# A nanobody against an Actinomycetes DUF1330 domain-containing protein

The nanobody covers a surface of the target, a DUF1330 domain-containing protein from Actinomycetes, where a helical stretch lies beside several beta strands and their connecting loops. All three CDRs reach this surface. Every structure here is computed, and every verdict on binding comes from a prediction about the interface rather than from a measurement.

Target sequence: MSKGYVIFTEKISDSDALAAYSAAAVPSVIAAGGTAIIAGPPHLVAEGNWHGDITVVLEFESVATANAWYTGPDYQAVIAQRHEAATSNVVILEGFTPPTLA

Starting nanobody: EVQLQASGGGLVQAGGSLRLSCAASRSIDDFLSLGWYRQAPGKQRELVASIIIGELKNYPDSVKGRFAISRDNAENTVYLQMNSLKPEDTAVYYCNTRGFNGEQFWGQGTQVTVSS

A model of the two together, with the target as the first chain:
């Protein structure tokens, strides 16, 4: 089963508020079985324009789980805090299932 | 600016354990991520453990189950407990912080040498 990913690019207006939002959101990520695999500024913007001061990538067991987390009541209860702290682009993507040699 | 001081490295036999410490010059409550990286001669620096968004822990498969990251906010210190050490764990280990404001800081490295 392919993993599900949620990618945030965040143009930060209030970094203390963003930290508070993150602390409030983390329990919902854990409850959904998610983890963060990327969190930080771009190392290099090699070409084009990159939105945001930081990029966060969350990984879930499937795209269905990622979508259920994002639309679910626990996460939605705190989403306004993110909107007050940052302007974000958010996308949900399905990962590739690597080919198996079985 | 954040000053990071890594310590606890040394020589240990395979199968042994070490605990690395990284003392930060200011509070570690507000970091986006806290992490440990390692670099062996001739290789790229690689992540070995991180605490992301306050509580989410991440480990590569090569150390999962053997290494554990933790923190003590009262001491502003991040730890890496390394168990069941193997010769391939030999490297210079660095600690790193990334803030919600986009800033990133690195500590000086501490050498870990695992002999067979």
């Amino acid at each position: 089963m392919s993993k599900g990913y949620v990618i945030f690019t965040e143009k930060i207006s209030d970094s203390d508020a963003l930290a508070a939002y993150s602390a409030a959101a983390v329990p919902s990520v854990i409850a959904a079985g998610g983890t963060a695999i990327i969190a930080g500024p771009p190392h290099l913007v090699a070409e084009g324009n990159w939105h945001g001061d930081i990029t966060v990538v969350l990984e879930f067991e499937s795209v269905a789980t990622a979508n259920a987390w994002y639309t679910g009541p626990d996460y939605q209860a705190v989403i306004a805090q993110r909107h007050e702290a940052a302007t974000s682009n958010v996308v949900i993507l399905e990962g590739f299932t690597p080919p198996t040699l079985a | 600016e954040v000053q990071l001081q890594a310590s606890g490295g040394g020589l240990v036999q395979a199968g042994g354990s070490l605990r690395l410490s990284c003392a930060a010059s200011r509070s570690i409550d507000d970091f986006l991520s806290l992490g440990w990286y390692r670099q062996a001669p001739g290789k790229q620096r690689e992540l070995v453990a991180s605490i992301i968004i306050g509580e989410l822990k991440n480990y590569p498969d090569s150390v999962k189950g053997r290494f554990a990251i933790s923190r003590d906010n009262a001491e502003n210190t991040v730890y890496l407990q390394m168990n069941s050490l193997k010769p391939e764990d030999t490297a210079v280990y660095y600690c790193n912080t990334r803030g919600f404001n986009g800033e990133q800081f690195w500590g000086q490295g501490t050498q870990v040498t695992v002999s067979s």

Residues are numbered sequentially along each chain, not by an antibody scheme. At the start, binder L32 in CDR1 rests on target A39 and I54. In CDR2, I52 meets target A36, while I53, E55 and L56 gather around target V26. F100 in CDR3 lies against target L18, A19 and S22. Each step mutates the parent sequence, meaning the best design so far, and is compared with it.

## CDR2 at the helix, CDR1 and CDR3 at the strands

The first step is L56E, at a CDR2 leucine that sits against target V26, V29 and I30 on the helix and A36 on a strand. The mutation is predicted to be deleterious. The variant cannot be placed reliably on the target, plausibly because a carboxylate sheds water and finds no partner among these nonpolar side chains.

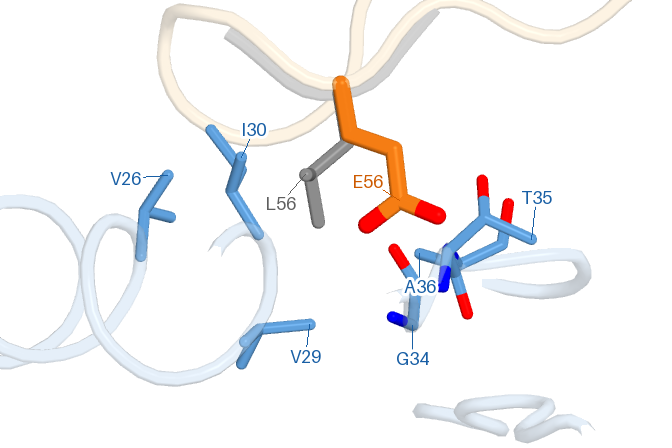
L56E overlaid on the parent pose, with the old side chain gray, the new one orange, and target residues including V26, V29, I30 and A36 blue. Here and below, any dashes link polar atoms that lie close in one sampled model; the discussion ignores those that don't recur across predictions.

G102W puts a tryptophan in CDR3, where glycine has no consistent contact with the target. This is predicted to diminish binding, and no dependable complex emerges. The indole may be too large for the available space.

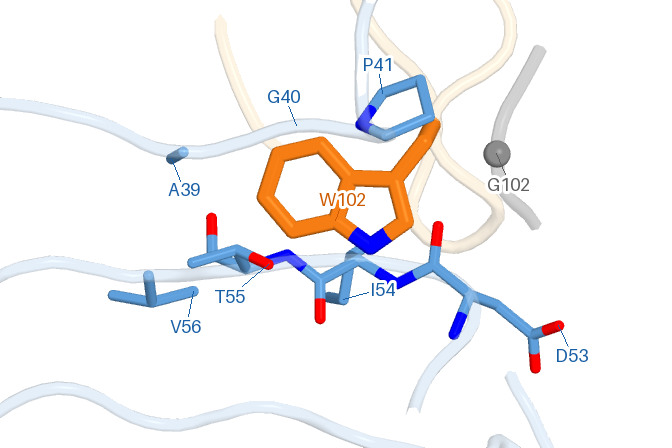
G102W superimposed on the parent pose near target P41, D53 and I54.

G102V gives the same glycine a small, branched side chain. It is predicted to boost binding and joins the parent sequence. V102 only grazes target I12, D53 and I54, but binder F100 gains contact with target S15. Since valine restricts the backbone far more than glycine, the benefit may come from steadying CDR3 without adding much bulk.

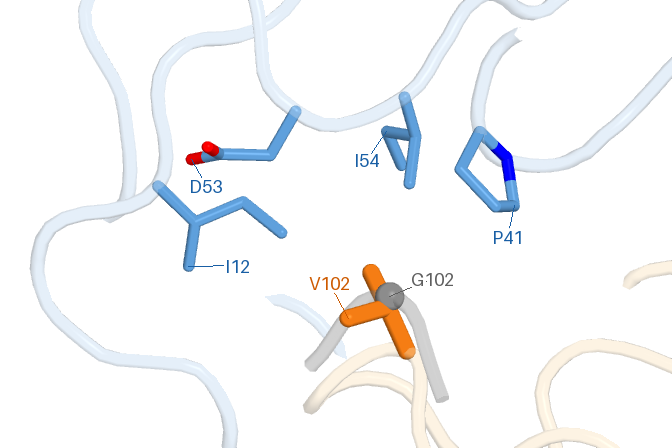
G102V with target I12, P41, D53 and I54.

In CDR1, L32R replaces a leucine that now leans on target A39. The change is predicted to be strongly deleterious, and the binding geometry becomes uncertain. A likely cause is the cost of burying a charge against a nonpolar part of the strands.

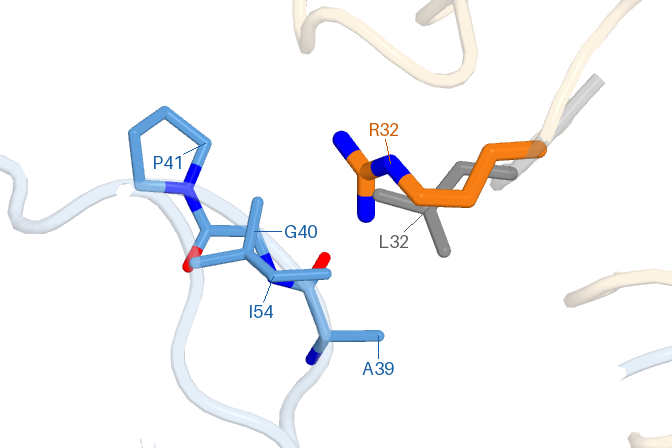
L32R laid over the parent pose beside target A39, G40, P41 and I54.

L56V shortens the CDR2 leucine, which in this parent touches target V26, I30, T35 and A36. It is predicted to diminish binding sharply, leaving no trustworthy pose. Valine is still hydrophobic, so the loss suggests that this position also needs enough reach to span helix and strand.

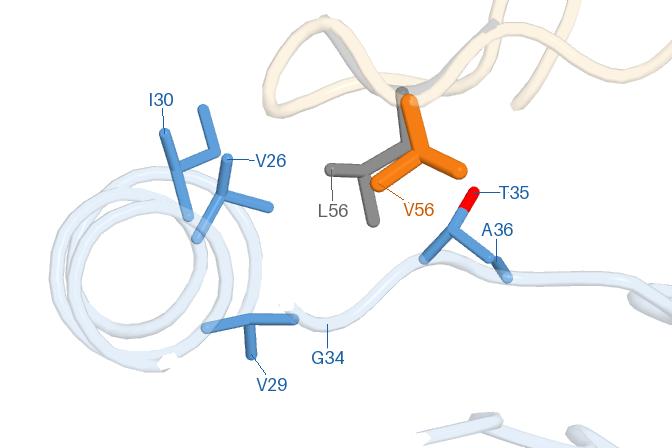
L56V on the parent pose among target V26, I30, T35 and A36.

Binder N58 lightly brushes target A36 and I37, and N58L swaps its amide for a hydrocarbon of similar size. The swap is predicted to be neutral, so asparagine stays. The leucine just skims target I37, apparently burying too little surface to matter.

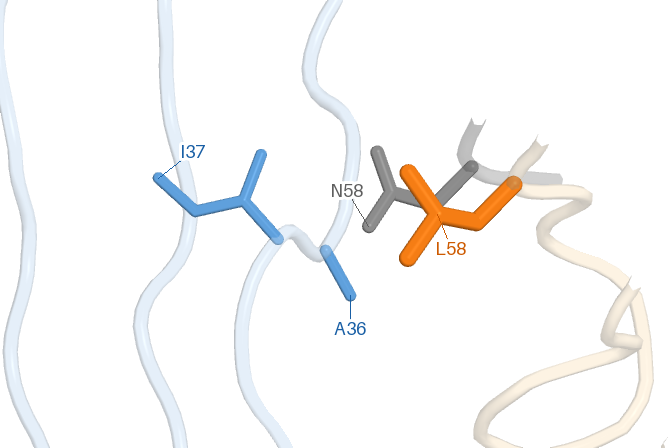
N58L next to target A36 and I37.

L32Q tries an uncharged polar residue in place of the leucine on target A39. This step is predicted to be highly deleterious, and the model settles on no clear arrangement. Together with L32R, it suggests that position 32 tolerates polarity poorly, with or without a charge.

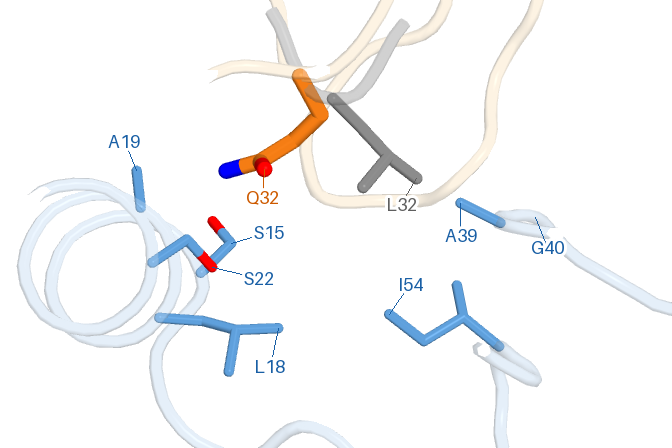
L32Q overlaid on the parent pose, with target L18, S22, A39 and I54.

R98Y alters the CDR3 arginine lying against target P41. The mutation is predicted to diminish binding. Tyrosine keeps the contact with that proline, and binder V102 now meets it too, so the contacts do not explain the loss.

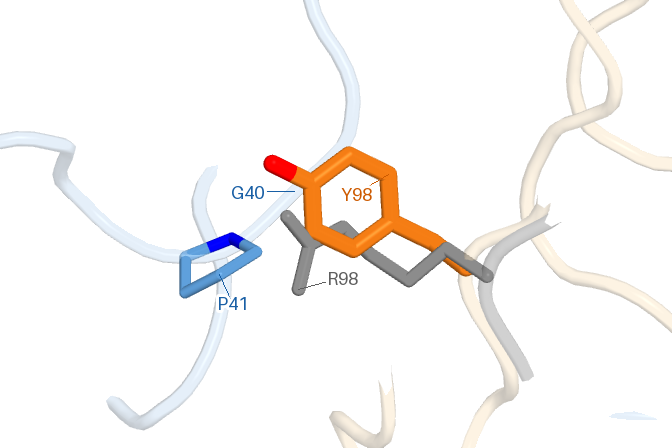
R98Y beside target G40 and P41.

## The seam between helix and strands

L56Y+V102L enlarges two binder residues: L56, which contacts target V26, I30, T35 and A36, and V102, which grazes target I12, D53 and I54. The pair is predicted to be strongly deleterious, with no reliable placement of the nanobody. A buried tyrosine hydroxyl or crowding at position 102 could be responsible, and the two effects cannot be separated.

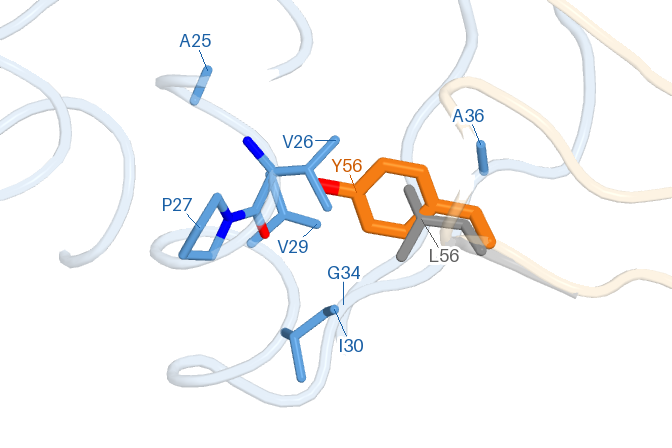
L56Y superimposed on the parent pose near target V26, V29, I30 and A36.

I52R+L56W changes two CDR2 residues that share target A36, with L56 also reaching target V26, I30 and T35. Together the mutations are predicted to diminish binding greatly. No convincing complex results, perhaps because arginine brings charge to a nonpolar strand, because tryptophan overfills the seam, or both.

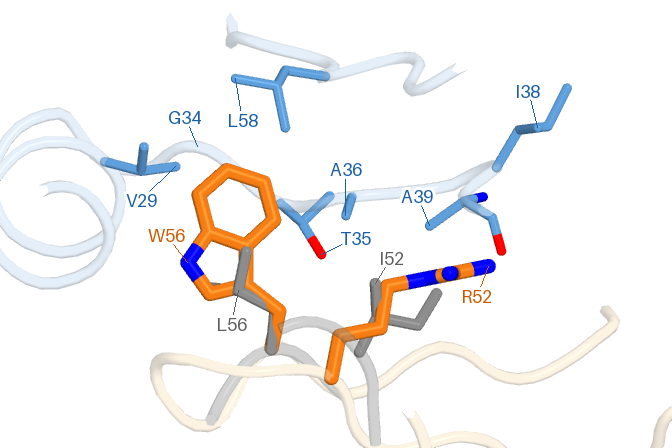
I52R+L56W on the parent pose, with target V29, T35, A36, I38 and A39.

D30P+I53T replaces a CDR1 aspartate that just reaches target A19 and a CDR2 isoleucine resting on target S22 and V26. This combination is predicted to be severely deleterious, and its pose is unresolved. Proline may distort CDR1, and threonine may weaken nonpolar contact with the helix, but neither is tested alone.

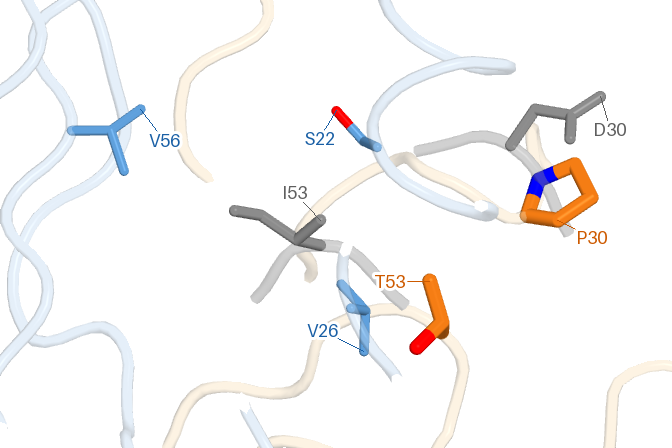
D30P+I53T laid over the parent pose near target S22, V26 and V56.

I53F puts an aromatic ring in place of that isoleucine on target S22 and V26. It is predicted to be beneficial, and the parent sequence now carries I53F+G102V. F53 keeps both helix contacts and adds target A36 and V56 on the strands. The longer, flat side chain seems to bridge a gap that isoleucine leaves open.

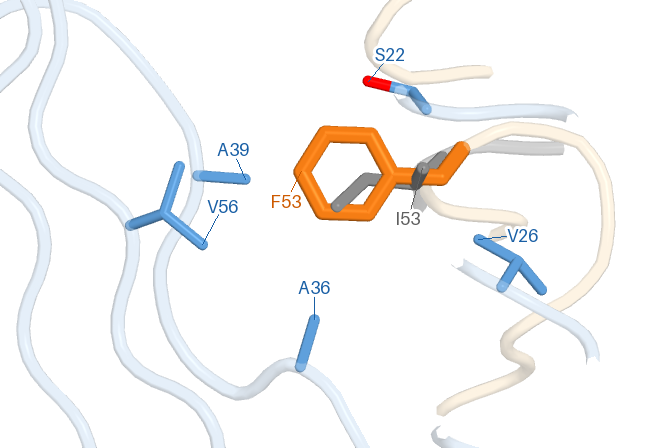
I53F with target S22, V26, A36, A39 and V56.

## The rim and the helix under CDR3

S33R lengthens a CDR1 serine that has no stable target contact. The step is predicted to be neutral and is not kept. Arginine makes only glancing contact with target A39, so its charge can probably stay in water, unlike one at neighboring binder position 32.

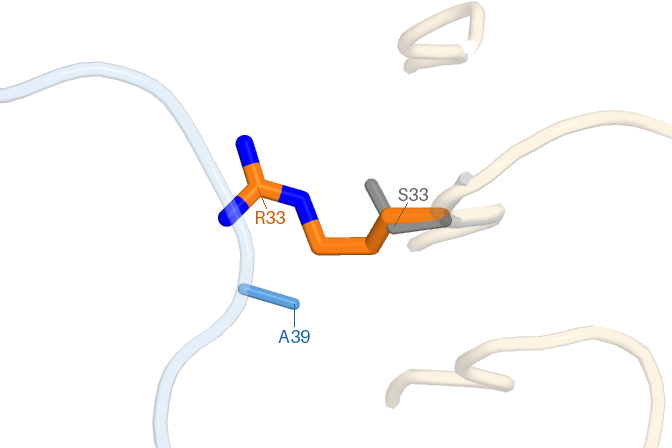
S33R near target A39.

F100S removes the CDR3 ring that lies along target S15, L18, A19 and S22. This is predicted to diminish binding by a wide margin. Serine has only faint contact with target I12, S15 and A19, and binder L32 loses the contact it makes with target I54 in this parent. The ring probably both covers the helix and helps seat the nearby loops.

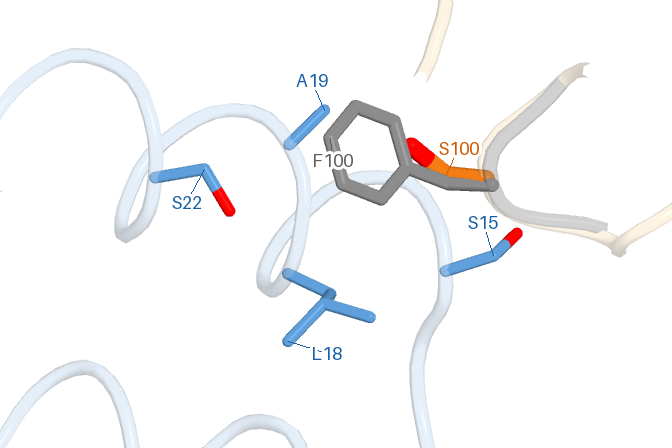
F100S facing target S15, L18, A19 and S22.

N58I+F100I exchanges the same ring for isoleucine and also replaces binder N58, which in this parent hydrogen-bonds to the backbone of target A36. The double mutation is predicted to be highly deleterious and yields no credible pose. An isoleucine side chain can neither form that bond nor match the breadth of a ring, so either loss could contribute.

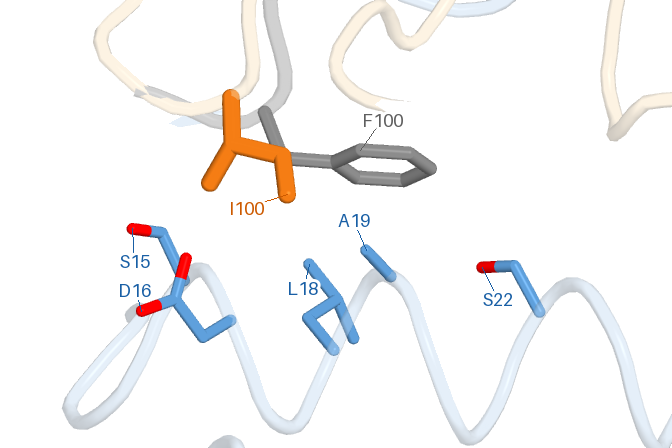
F100I overlaid on the parent pose along target S15, L18, A19 and S22.

## CDR2 and CDR1 along the strands

L56V returns on the parent sequence containing F53, where the leucine touches target V26, V29 and I30. Here it is predicted to be deleterious, though less so than before. The valine contacts target A36 and lets go of the helix. Binder F53 gains target A39 but loses S22, while binder L32 and I52 part from target I54 and A36, respectively. The shorter side chain appears to shift how the whole interface sits.

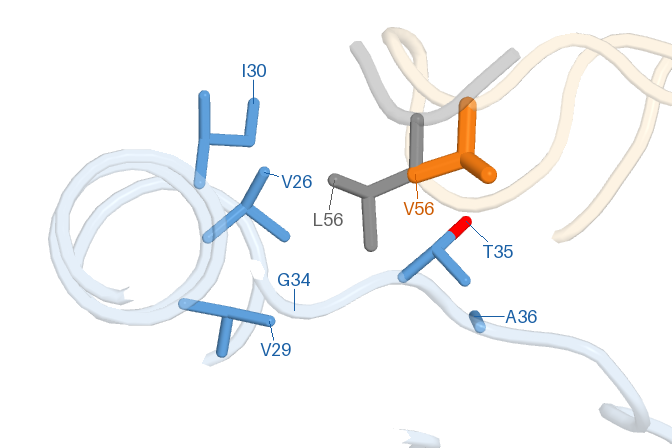
L56V with target V26, V29, I30 and A36.

K57Q removes the charge from a CDR2 lysine that skims target T35. The mutation is predicted to be neutral, and lysine is retained. Glutamine makes the same marginal contact, suggesting that this charge contributes little.

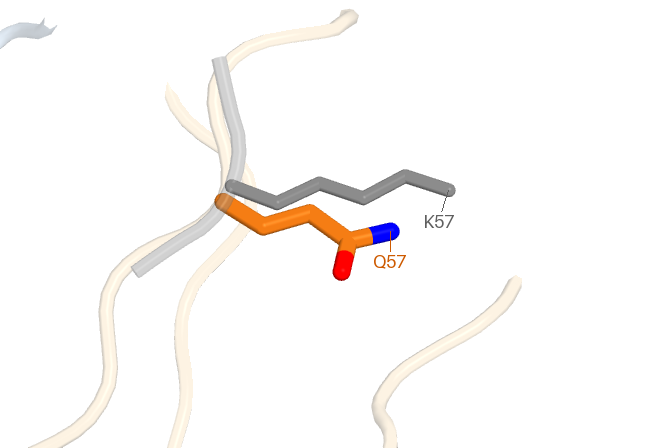
K57Q, with no target residue near enough to be drawn.

I52W places an indole where the binder's isoleucine presses on target A36. The change is predicted to diminish binding steeply. W52 contacts target A39 instead, and binder F53 also picks up that alanine. Meanwhile binder L32 loses target I54, and binder N58 loses its hydrogen bond to the target backbone. The bulky ring likely pushes CDR2 out of alignment with the strand.

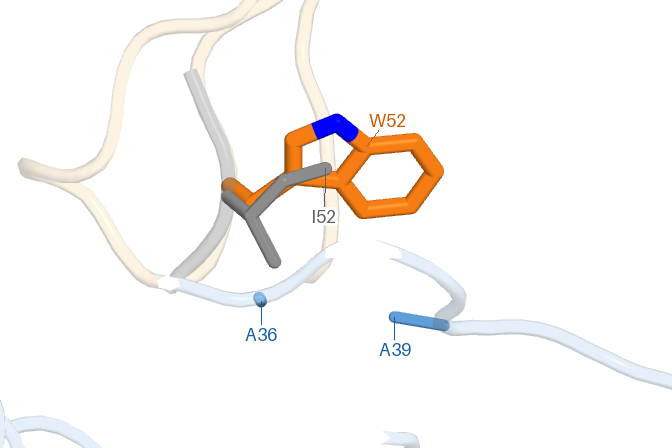
I52W beside target A36 and A39.

L32M+L56F replaces two binder leucines, the first on target A39 and I54 and the second on target V26, V29 and I30. The pair is predicted to boost binding greatly, and both mutations are kept. Each residue retains its contacts, with M32 adding target G40 and F56 adding target T35 and A36. Binder I52 extends to target I37 and I38, while binder F53 trades target S22 for A39. Flexible methionine may mold to the strands as phenylalanine fills the seam, but the gain cannot be assigned to either alone.

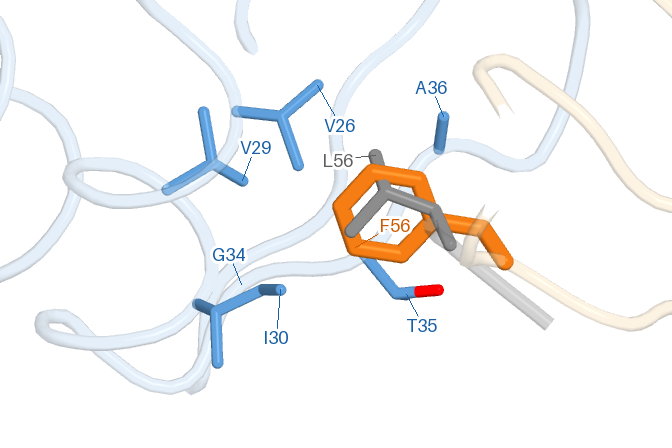
L56F among target V26, V29, I30, T35 and A36.

## The whole interface

The best design overall carries L32M+I53F+L56F+G102V. It has a confidently modelled interface and is predicted to bind far better than the starting nanobody.

Final nanobody: EVQLQASGGGLVQAGGSLRLSCAASRSIDDFMSLGWYRQAPGKQRELVASIIFGEFKNYPDSVKGRFAISRDNAENTVYLQMNSLKPEDTAVYYCNTRGFNVEQFWGQGTQVTVSS

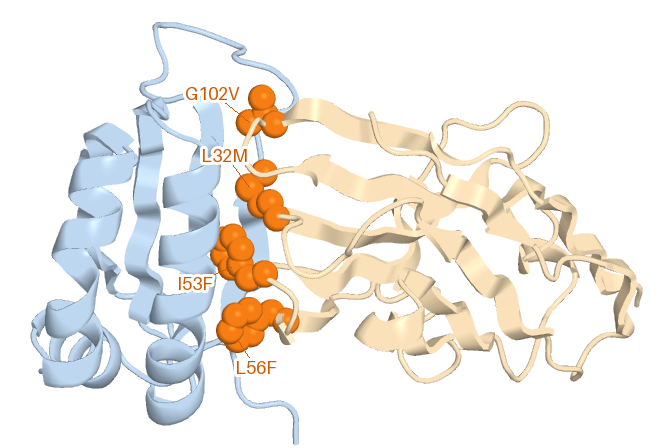
The whole final complex, with the target pale blue, the binder pale orange, and side chains that differ from the start as orange spheres.

The predictions favor a binder that fills the seam between the target's helix and strands with well-fitted nonpolar side chains. In CDR2, that means phenylalanine at 53 and a residue with the reach of leucine or phenylalanine at 56, both near target V26 and A36. Isoleucine suits position 52 along target A36 to A39, and binder N58 supplies a hydrogen bond to that strand's backbone. Position 32 favors methionine or leucine over target A39 and I54. In CDR3, position 100 favors a phenylalanine ring on the helix, 102 does better with valine than with glycine or tryptophan, and 98 does better with arginine than with tyrosine.

The same predictions argue against polar or charged residues at binder position 32, glutamate or valine at 56, tryptophan at 52, and loss of the ring at 100. Changes of charge at rim positions 33 and 57 make little difference, and the expected gains lie mainly in matching the size and shape of hydrophobic side chains to the target.